Tuning an antibody against a halobacterial DUF2267 protein

The starting design is an antibody Fv whose heavy-chain and light-chain loops rest against helices and neighboring loops of its target, a DUF2267 domain-containing protein from Halobacteria. All structures and binding effects described here are computed, and none comes from an experiment.

Target sequence: MERESILDGIQRRATFDSRWEAERAVLATLRTLGEYVSEKQVDKLATRLPPQFGDALTERSGRSPRSYSVDGFVVRVAQREGHDVSTTEALVHVRATLATLADLDLQVELAEVRKQLPEEFETLFGTQGLRAE

Starting design: VH: EVQLVQSGAEVKKPGSSVKVSCKASGYTSRIYVIHWVRQAPGQGLEWIGYIIPYFGFTKYAQKFQGRVTLTSDKSTSTAYMELSSLRSEDTAVYYCARLEHYLDAIAVWGQGTTVTVSS VL: DIQMTQSPSSLSASVGDRVTITCRASEHIYDKLSWYQQKPGKVPKLLIYNADNLYEGVPSRFSGSGSGTDFTLTISSLQPEDVATYYCQHNLVFSHTFGQGTRLEIK

Backbone model:
């Protein structure tokens, strides 16, 4: 799949001041996600992504996350985005990224990822309240 | 300048419901969070929950789960809090408040709505 | 839900005193803590966000510190207009509970 299709999809679902902000949101989400998911499933998902995004997903593979809470996940994404991104913005960015990947024919891979996450993480995979453009 | 204007005071019987409105004015930001907070007479602030109106996303404090419903009407920039099965201990001033995402903190408060629950 | 415990519940101090109020979270909340001032009959007012950032228009005698579970609000030199109740609030993504409050009075 194309890098531009992912960035277009996220920009339709969330508000960004620039394409660079959208890219940082995707990279931060994927880097963080790779800490929570098995290396096997990370590798499977990464092969479906553009090289830059696949590399981001695998970068932290095999490491333990700082926190297993869904709050900690979103805080970490905001920290990795940098540029004073708030946790509210990061929550929107995470949900938009996951929804975009699902729409780009990664539903099966994401379902396997969802199974490896604590139940409270389900709130990250819902598409309710995202822009549908 | 953002302002939050709430509906007027209400007197309710135990077992009934109340719905408080909170109209936002002053700008058209896409992402903002409306919190609901109450304060019983002589007591501290108690967080009820929040809604992200643009997305319809809600979260509730555990104490209020099952009794509170937060909604919004984007066309009128109005958020609503409905609290059901009212008891005398629900007598309080109910605030809507806007969390500024760039602060991760509440910066703007509505004027408050007094809800009195009495038999 | 994360519990926020403030200490002390009330305190009296003289004009010019250094005042310290503490807030403890039952779980790690990073730097996601804000402080509010509420005067009688008024709505709360933001003082500090993200543990140590002074909100615009707040006098520089107010400061915040801490991270993780232990946080402090400091008034470097108490003024008469600082008589109020002070609240901490954690601001994690999915819950935002308040401390019970600290009532501050002038001796």
């Amino acid at each position: 799949m194309e890098r531009e299709s992912i960035l277009d999809g996220i920009q339709r679902r969330a508000t960004f001041d620039s394409r660079w902000e959208a890219e940082r949101a995707v990279l931060a989400t994927l880097r963080t996600l790779g800490e929570y998911v098995s290396e096997k499933q990370v590798d499977k998902l990464a092969t479906r992504l553009p090289p830059q995004f696949g590399d981001a997903l695998t970068e932290r593979s095999g490491r333990s996350p700082r926190s297993y809470s869904v709050d900690g996940f979103v805080v970490r994404v905001a920290q990795r985005e940098g540029h004073d991104v708030s946790t509210t913005e990061a929550l929107v960015h995470v949900r938009a990224t996951l929804a975009t990947l699902a729409d780009l024919d990664l539903q099966v891979e994401l379902a396997e990822v969802r199974k490896q996450l604590p139940e409270e993480f389900e709130t990250l995979f819902g598409t309710q309240g995202l822009r549908a453009e | 300048e953002v302002q939050l204007v709430q509906s007027g005071a209400e007197v309710k019987k135990p077992g009934s419901s109340v719905k408080v409105s909170c109209k936002a004015s002053g700008y058209t930001s896409r992402i903002y969070v409306i919190h609901w907070v109450r304060q019983a007479p002589g007591q501290g602030l108690e967080w009820i929950g929040y809604i992200i109106p643009y997305f319809g996303f809600t979260k509730y404090a555990q104490k209020f789960q099952g009794r509170v419903t937060l909604t919004s009407d984007k066309s009128t920039s109005t958020a609503y809090m409905e609290l059901s099965s009212l008891r005398s201990e629900d007598t309080a001033v109910y605030y809507c408040a806007r969390l500024e995402h760039y602060l991760d903190a509440i910066a703007v408060w509505g004027q408050g709505t007094t809800v009195t629950v009495s038999s | 839900d994360i519990q926020m415990t403030q200490s002390p519940s009330s305190l009296s101090a003289s004009v010019g005193d250094r005042v310290t109020i503490t807030c403890r979270a039952s779980e790690h909340i990073y730097d996601k803590l804000s402080w509010y001032q509420q005067k009688p009959g008024k709505v709360p007012k933001l003082l500090i966000y993200n543990a140590d950032n002074l909100y615009e228009g707040v006098p520089s005698r107010f400061s915040g510190s801490g991270s993780g579970t232990d946080f402090t609000l400091t008034i470097s030199s108490l003024q008469p207009e600082d008589v109020a109740t002070y609240y901490c609030q954690h601001n994690l993504v999915f819950s935002h509970t308040f401390g019970q409050g600290t009532r501050l009075e002038i001796k």

Numbering is sequential along each chain. Light-chain Val93 and Phe94 lie against target Val74 and Leu91, and their backbones hydrogen-bond to target Asp71. Heavy-chain Asp104 hydrogen-bonds to target Thr87, while heavy-chain Phe55 and Phe57 cover a patch that includes target Leu91, Val92 and Leu130. This design is the first reference, meaning the best design so far, from which each mutant is made and against which it is judged.

The first mutant changes heavy-chain arginine 30 to lysine and light-chain leucine 92 to valine, and predicted binding is reduced. The lysine still touches target Thr15, and the valine adds a backbone hydrogen bond to target Thr87. However, light-chain Val93 loses its bond to target Asp71. These mixed changes do not clearly explain the decline.

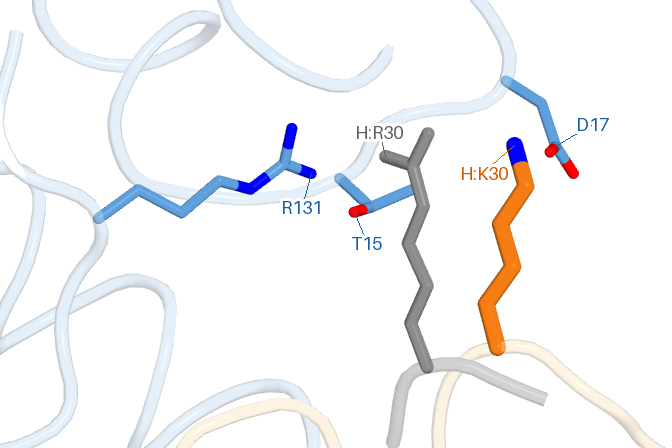
Heavy-chain arginine 30 to lysine, with the old side chain gray, the new one orange, and target Thr15, Asp17 and Arg131 blue. Each close-up shows one of several predicted models, with close polar atoms joined by dashes; only those that persist from model to model count as bonds in the text.

Changing heavy-chain isoleucine 52 to valine and tyrosine 102 to tryptophan is predicted to be strongly deleterious. The antibody can no longer be placed reliably on the target. The old contacts offer little explanation, since the isoleucine only grazes target Leu91 and the tyrosine has no steady partner.

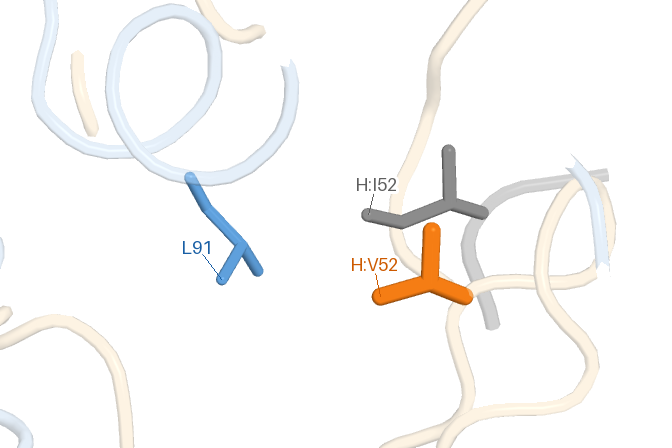
Heavy-chain isoleucine 52 to valine, beside target Leu91.

With light-chain valine 93 to histidine and phenylalanine 94 to methionine, predicted binding is greatly reduced. The original pair covers target Val70, Val74 and Leu91. A larger, more polar neighbor and the loss of the phenyl ring may spoil this hydrophobic fit, though the mutant's pose is uncertain.

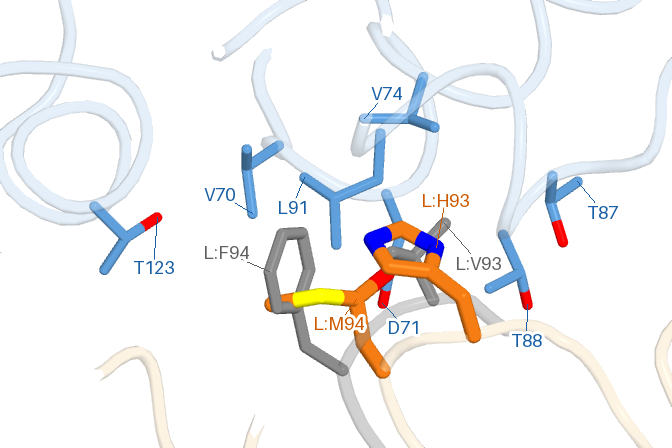
Light-chain valine 93 to histidine and phenylalanine 94 to methionine, near target Asp71, Val74 and Leu91.

Heavy-chain histidine 101 to phenylalanine, paired with tyrosine 102 to arginine, is predicted to be beneficial. The phenylalanine keeps the histidine's contact with target Glu89, adds target Thr88 and makes a backbone hydrogen bond to target Ser86. The arginine finds no lasting partner, but heavy-chain Leu99 and Asp104 now also engage target Thr88. A closer fit along this helix may explain the gain, and this mutant becomes the reference.

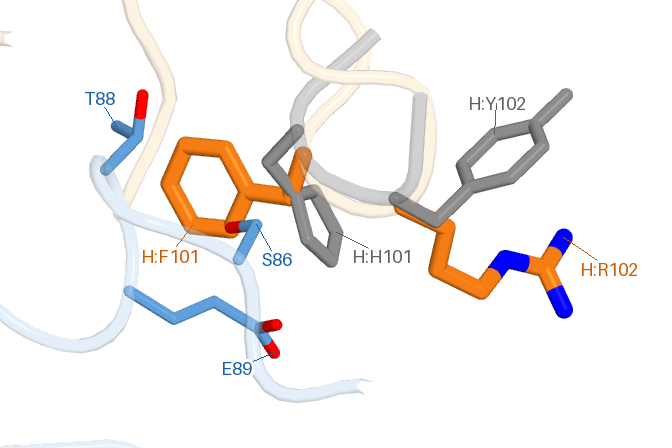
Heavy-chain histidine 101 to phenylalanine and tyrosine 102 to arginine, near target Ser86, Thr88 and Glu89.

The next mutant takes heavy-chain leucine 99 to tyrosine and light-chain lysine 32 to glycine, and predicted binding is sharply reduced. The leucine rests on target Thr88, and the lysine brushes target Thr87. Tyrosine may crowd the helix or glycine may loosen its own loop, but there is no dependable pose to check.

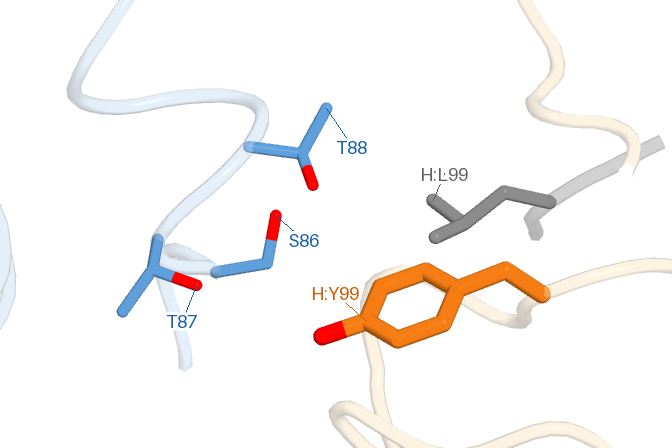
Heavy-chain leucine 99 to tyrosine, near target Ser86, Thr87 and Thr88.

Combining heavy-chain aspartate 104 to glutamine with light-chain tyrosine 30 to tryptophan, valine 93 to asparagine and phenylalanine 94 to histidine is predicted to be highly deleterious. No convincing complex emerges. The aspartate bonds to target Thr87 and Thr88 at the start of a helix, where exposed backbone amides suit a carboxylate. The substitutions probably disturb both this anchor and the light chain's hydrophobic contacts.

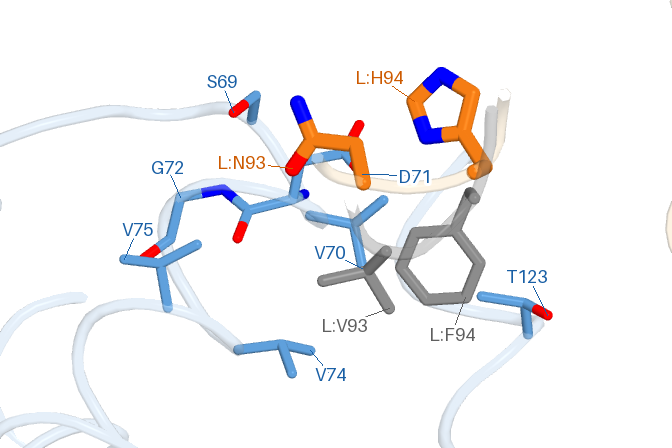
Light-chain phenylalanine 94 to histidine and valine 93 to asparagine, laid onto the reference pose near target Val70, Asp71 and Val74.

Predicted binding is greatly reduced by light-chain tyrosine 30 to leucine together with valine 93 to phenylalanine. In the reference, the tyrosine lies on target Val75 and the valine on target Val74 and Leu91. Both replacements are hydrophobic, yet the placement becomes unreliable, suggesting that shape matters too.

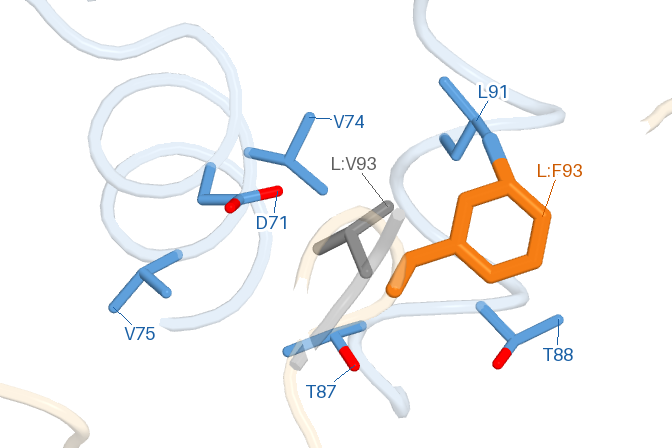
Light-chain valine 93 to phenylalanine, near target Val74, Val75 and Leu91.

For heavy-chain tyrosine 54 to phenylalanine and phenylalanine 57 to asparagine, predicted binding is much reduced. Position 54, previously at the margin, settles against target Arg13. Position 57 keeps target Arg95 but loses target Leu91 and Thr123, so lost nonpolar coverage is a plausible cause.

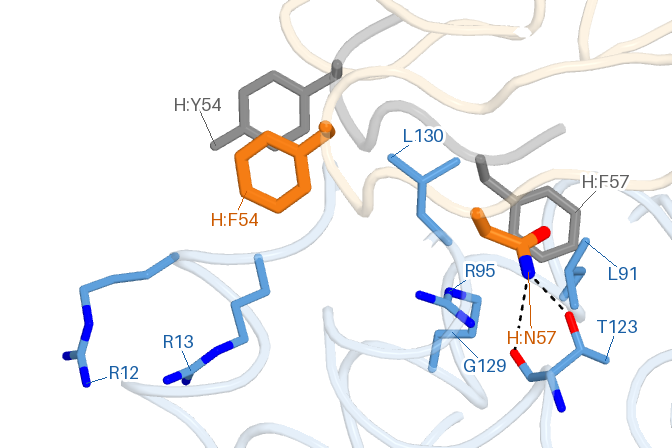
Heavy-chain phenylalanine 57 to asparagine and tyrosine 54 to phenylalanine, near target Arg13, Leu91 and Arg95.

Heavy-chain isoleucine 31 to glutamine, phenylalanine 55 to tryptophan and phenylalanine 57 to arginine, plus light-chain leucine 92 to phenylalanine, are predicted to be strongly deleterious. The three original heavy-chain residues together cover target Leu91 and Val92. Added polarity, bulk or repulsion from target Arg95 could each explain why no clear pose is found.

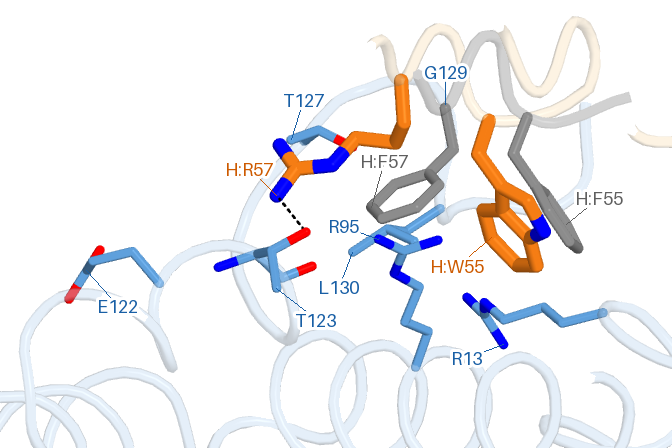
Heavy-chain phenylalanine 55 to tryptophan and phenylalanine 57 to arginine, near target Arg95, Thr123 and Leu130.

In the mutant carrying heavy-chain arginine 30 to glycine and light-chain phenylalanine 94 to arginine, predicted binding is severely reduced. The original arginine bonds to the backbone of target Arg12. The phenylalanine sits among target Val70, Val74 and Leu91, where burying a charge is probably costly. The new contacts cannot be assigned with confidence.

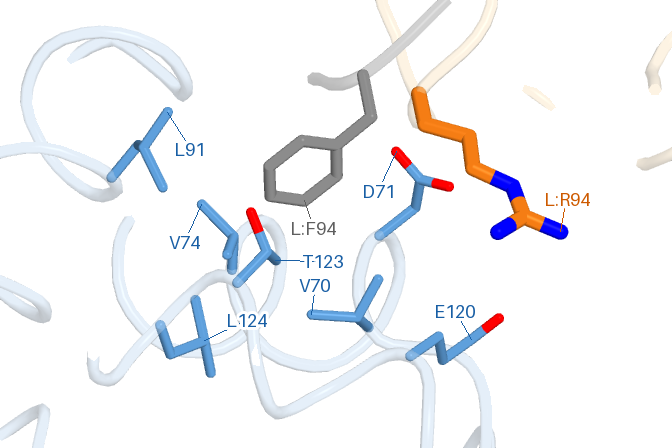
Light-chain phenylalanine 94 to arginine, laid onto the reference pose near target Val70, Val74 and Leu91.

Heavy-chain aspartate 104 to tyrosine with light-chain valine 93 to glutamine is predicted to be very deleterious, and leaves the pose in doubt. Tyrosine is unlikely to reproduce the aspartate's bonds to target Thr87 and Thr88, while glutamine is long and polar for the space beside target Val74.

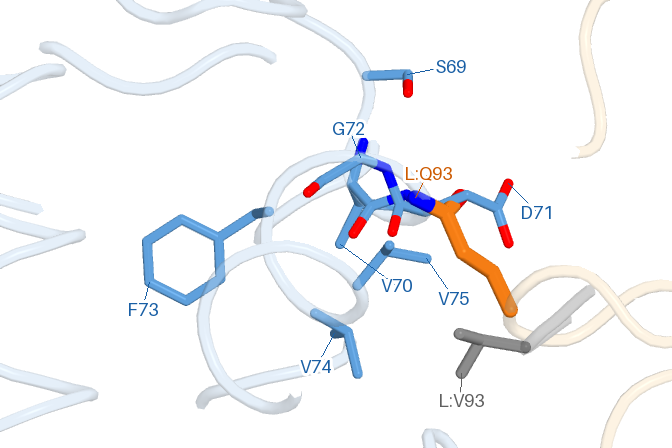
Light-chain valine 93 to glutamine, laid onto the reference pose near target Asp71, Val74 and Val75.

After heavy-chain arginine 30 to lysine and tyrosine 54 to lysine, predicted binding is essentially unchanged. Position 30 loses its bond to the backbone of target Arg12, and position 54 trades its glancing contacts for one with target Thr15. This edge appears tolerant, and the reference stays as it is.

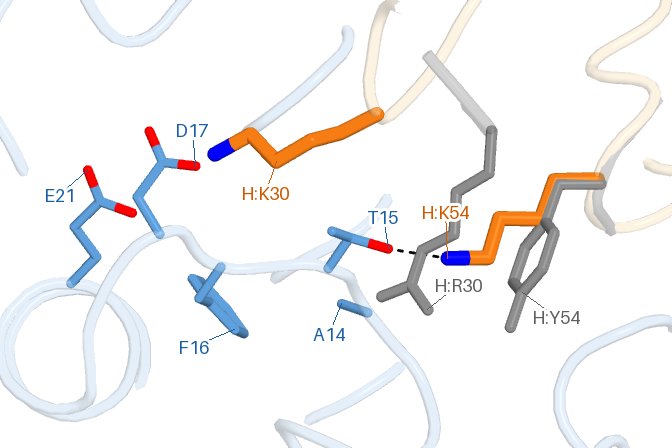
Heavy-chain arginine 30 to lysine and tyrosine 54 to lysine, with the reference laid onto the new pose near target Thr15 and Asp17.

With heavy-chain tyrosine 54 to arginine and light-chain valine 93 to proline, predicted binding is improved. The arginine only skims target Arg12, Gly129 and Glu133. Proline, lacking an amide hydrogen, gives up the bond to target Asp71 but nestles against target Asp71, Val74 and Thr87. Its compact ring may steady the loop, although neither substitution is tested alone. Both enter the reference.

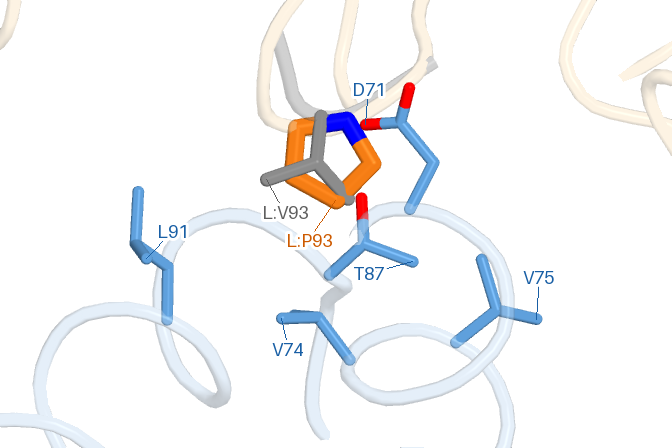
Light-chain valine 93 to proline, near target Asp71, Val74 and Thr87.

Changing heavy-chain valine 33 to methionine, along with light-chain lysine 32 to serine, leucine 92 to valine and phenylalanine 94 to serine, is predicted to be deleterious. The methionine meets target Thr88 more fully, but light-chain position 32 loosens its contact with target Thr87. Light-chain Ser94 adds a hydrogen bond to target Asp71 while giving up the ring's broad hydrophobic contact, probably a poor exchange.

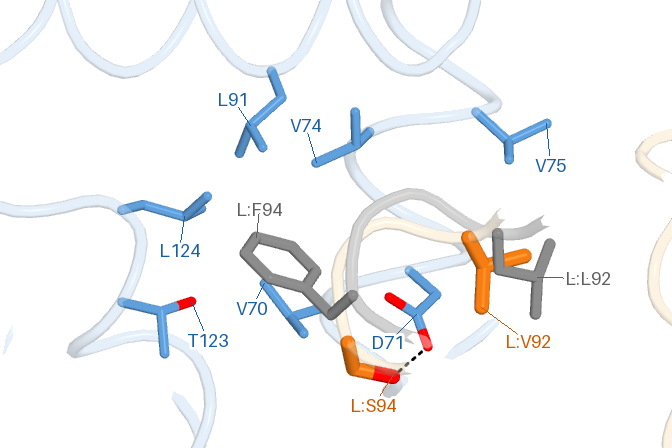
Light-chain phenylalanine 94 to serine and leucine 92 to valine, near target Val70, Asp71 and Leu91.

Heavy-chain phenylalanine 55 to tyrosine, phenylalanine 101 to lysine and arginine 102 to glycine, with light-chain lysine 32 to glutamine, are together predicted to be beneficial. The tyrosine stays on target Val92 and Leu130 and adds a hydrogen bond to the backbone of target Arg13. Position 101 loses its contacts, and the glycine and glutamine touch the target only lightly. Meanwhile, heavy-chain Arg30 gains salt bridges to target Asp17 and Glu89, so the benefit may be partly indirect. All four substitutions are carried forward.

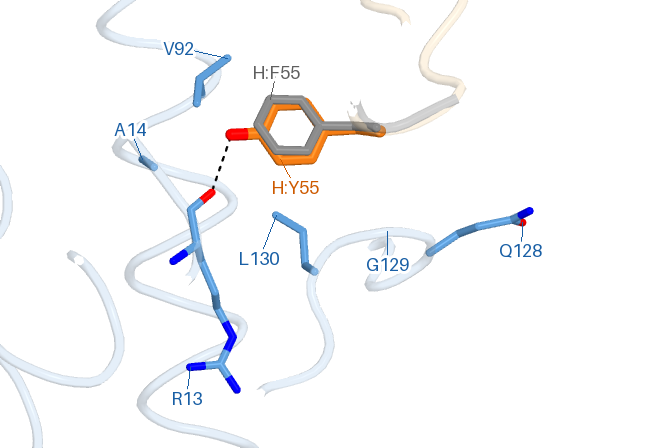
Heavy-chain phenylalanine 55 to tyrosine, near target Arg13, Val92 and Leu130.

With heavy-chain arginine 54 to glycine, tyrosine 55 to glutamate and aspartate 104 to glutamate, plus light-chain leucine 92 to isoleucine, predicted binding is greatly reduced. Glycine loses the hydrogen bonds that the arginine now makes to target Arg12 and Thr15. Heavy-chain Glu55 exchanges the tyrosine's contacts for a salt bridge to target Arg95. Heavy-chain Glu104 holds no steady contact, suggesting that the aspartate's length matters as well as its charge.

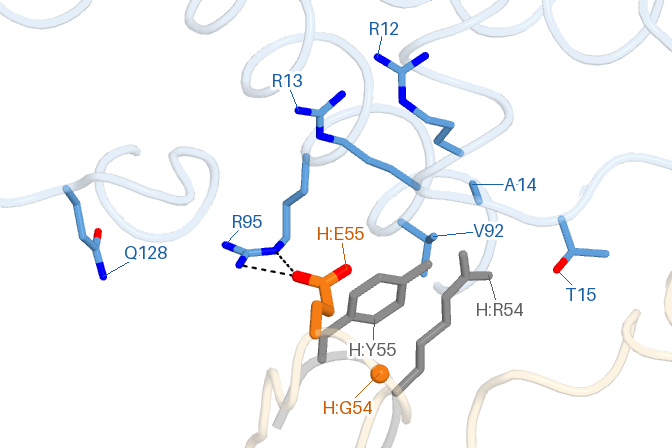
Heavy-chain tyrosine 55 to glutamate and arginine 54 to glycine, near target Arg13, Thr15 and Arg95.

The best design is the standing reference, with heavy-chain Arg54, Tyr55, Lys101 and Gly102 and light-chain Gln32 and Pro93. Its predicted binding is greatly improved over the start, and its interface is modelled with confidence.

Final design: VH: EVQLVQSGAEVKKPGSSVKVSCKASGYTSRIYVIHWVRQAPGQGLEWIGYIIPRYGFTKYAQKFQGRVTLTSDKSTSTAYMELSSLRSEDTAVYYCARLEKGLDAIAVWGQGTTVTVSS VL: DIQMTQSPSSLSASVGDRVTITCRASEHIYDQLSWYQQKPGKVPKLLIYNADNLYEGVPSRFSGSGSGTDFTLTISSLQPEDVATYYCQHNLPFSHTFGQGTRLEIK

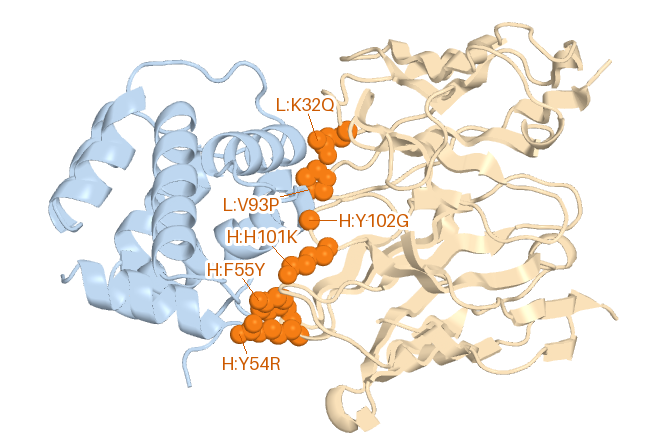
The final complex, with the target pale blue, the antibody pale orange and side chains that differ from the start as orange spheres.

Because every mutant carries several substitutions, lessons about single positions are inferences. On the target surface around Val70, Val74 and Leu91, the predictions favor phenylalanine at light-chain 94 beside a compact nonpolar residue, proline or valine, at 93. At the helix beginning with target Thr87 and Thr88, they favor the short carboxylate of heavy-chain Asp104. Over target Leu91, Val92 and Leu130, they favor aromatic rings at heavy-chain 55 and 57, with tyrosine at 55 adding a hydrogen bond.

At the edge, arginines at heavy-chain 30 and 54 can supply salt bridges and hydrogen bonds, while heavy-chain 101 accepts quite different side chains. The predictions argue against bulky or polar residues at light-chain 93, against removing the ring at light-chain 94 or heavy-chain 57, and against replacing heavy-chain Asp104, even with glutamate.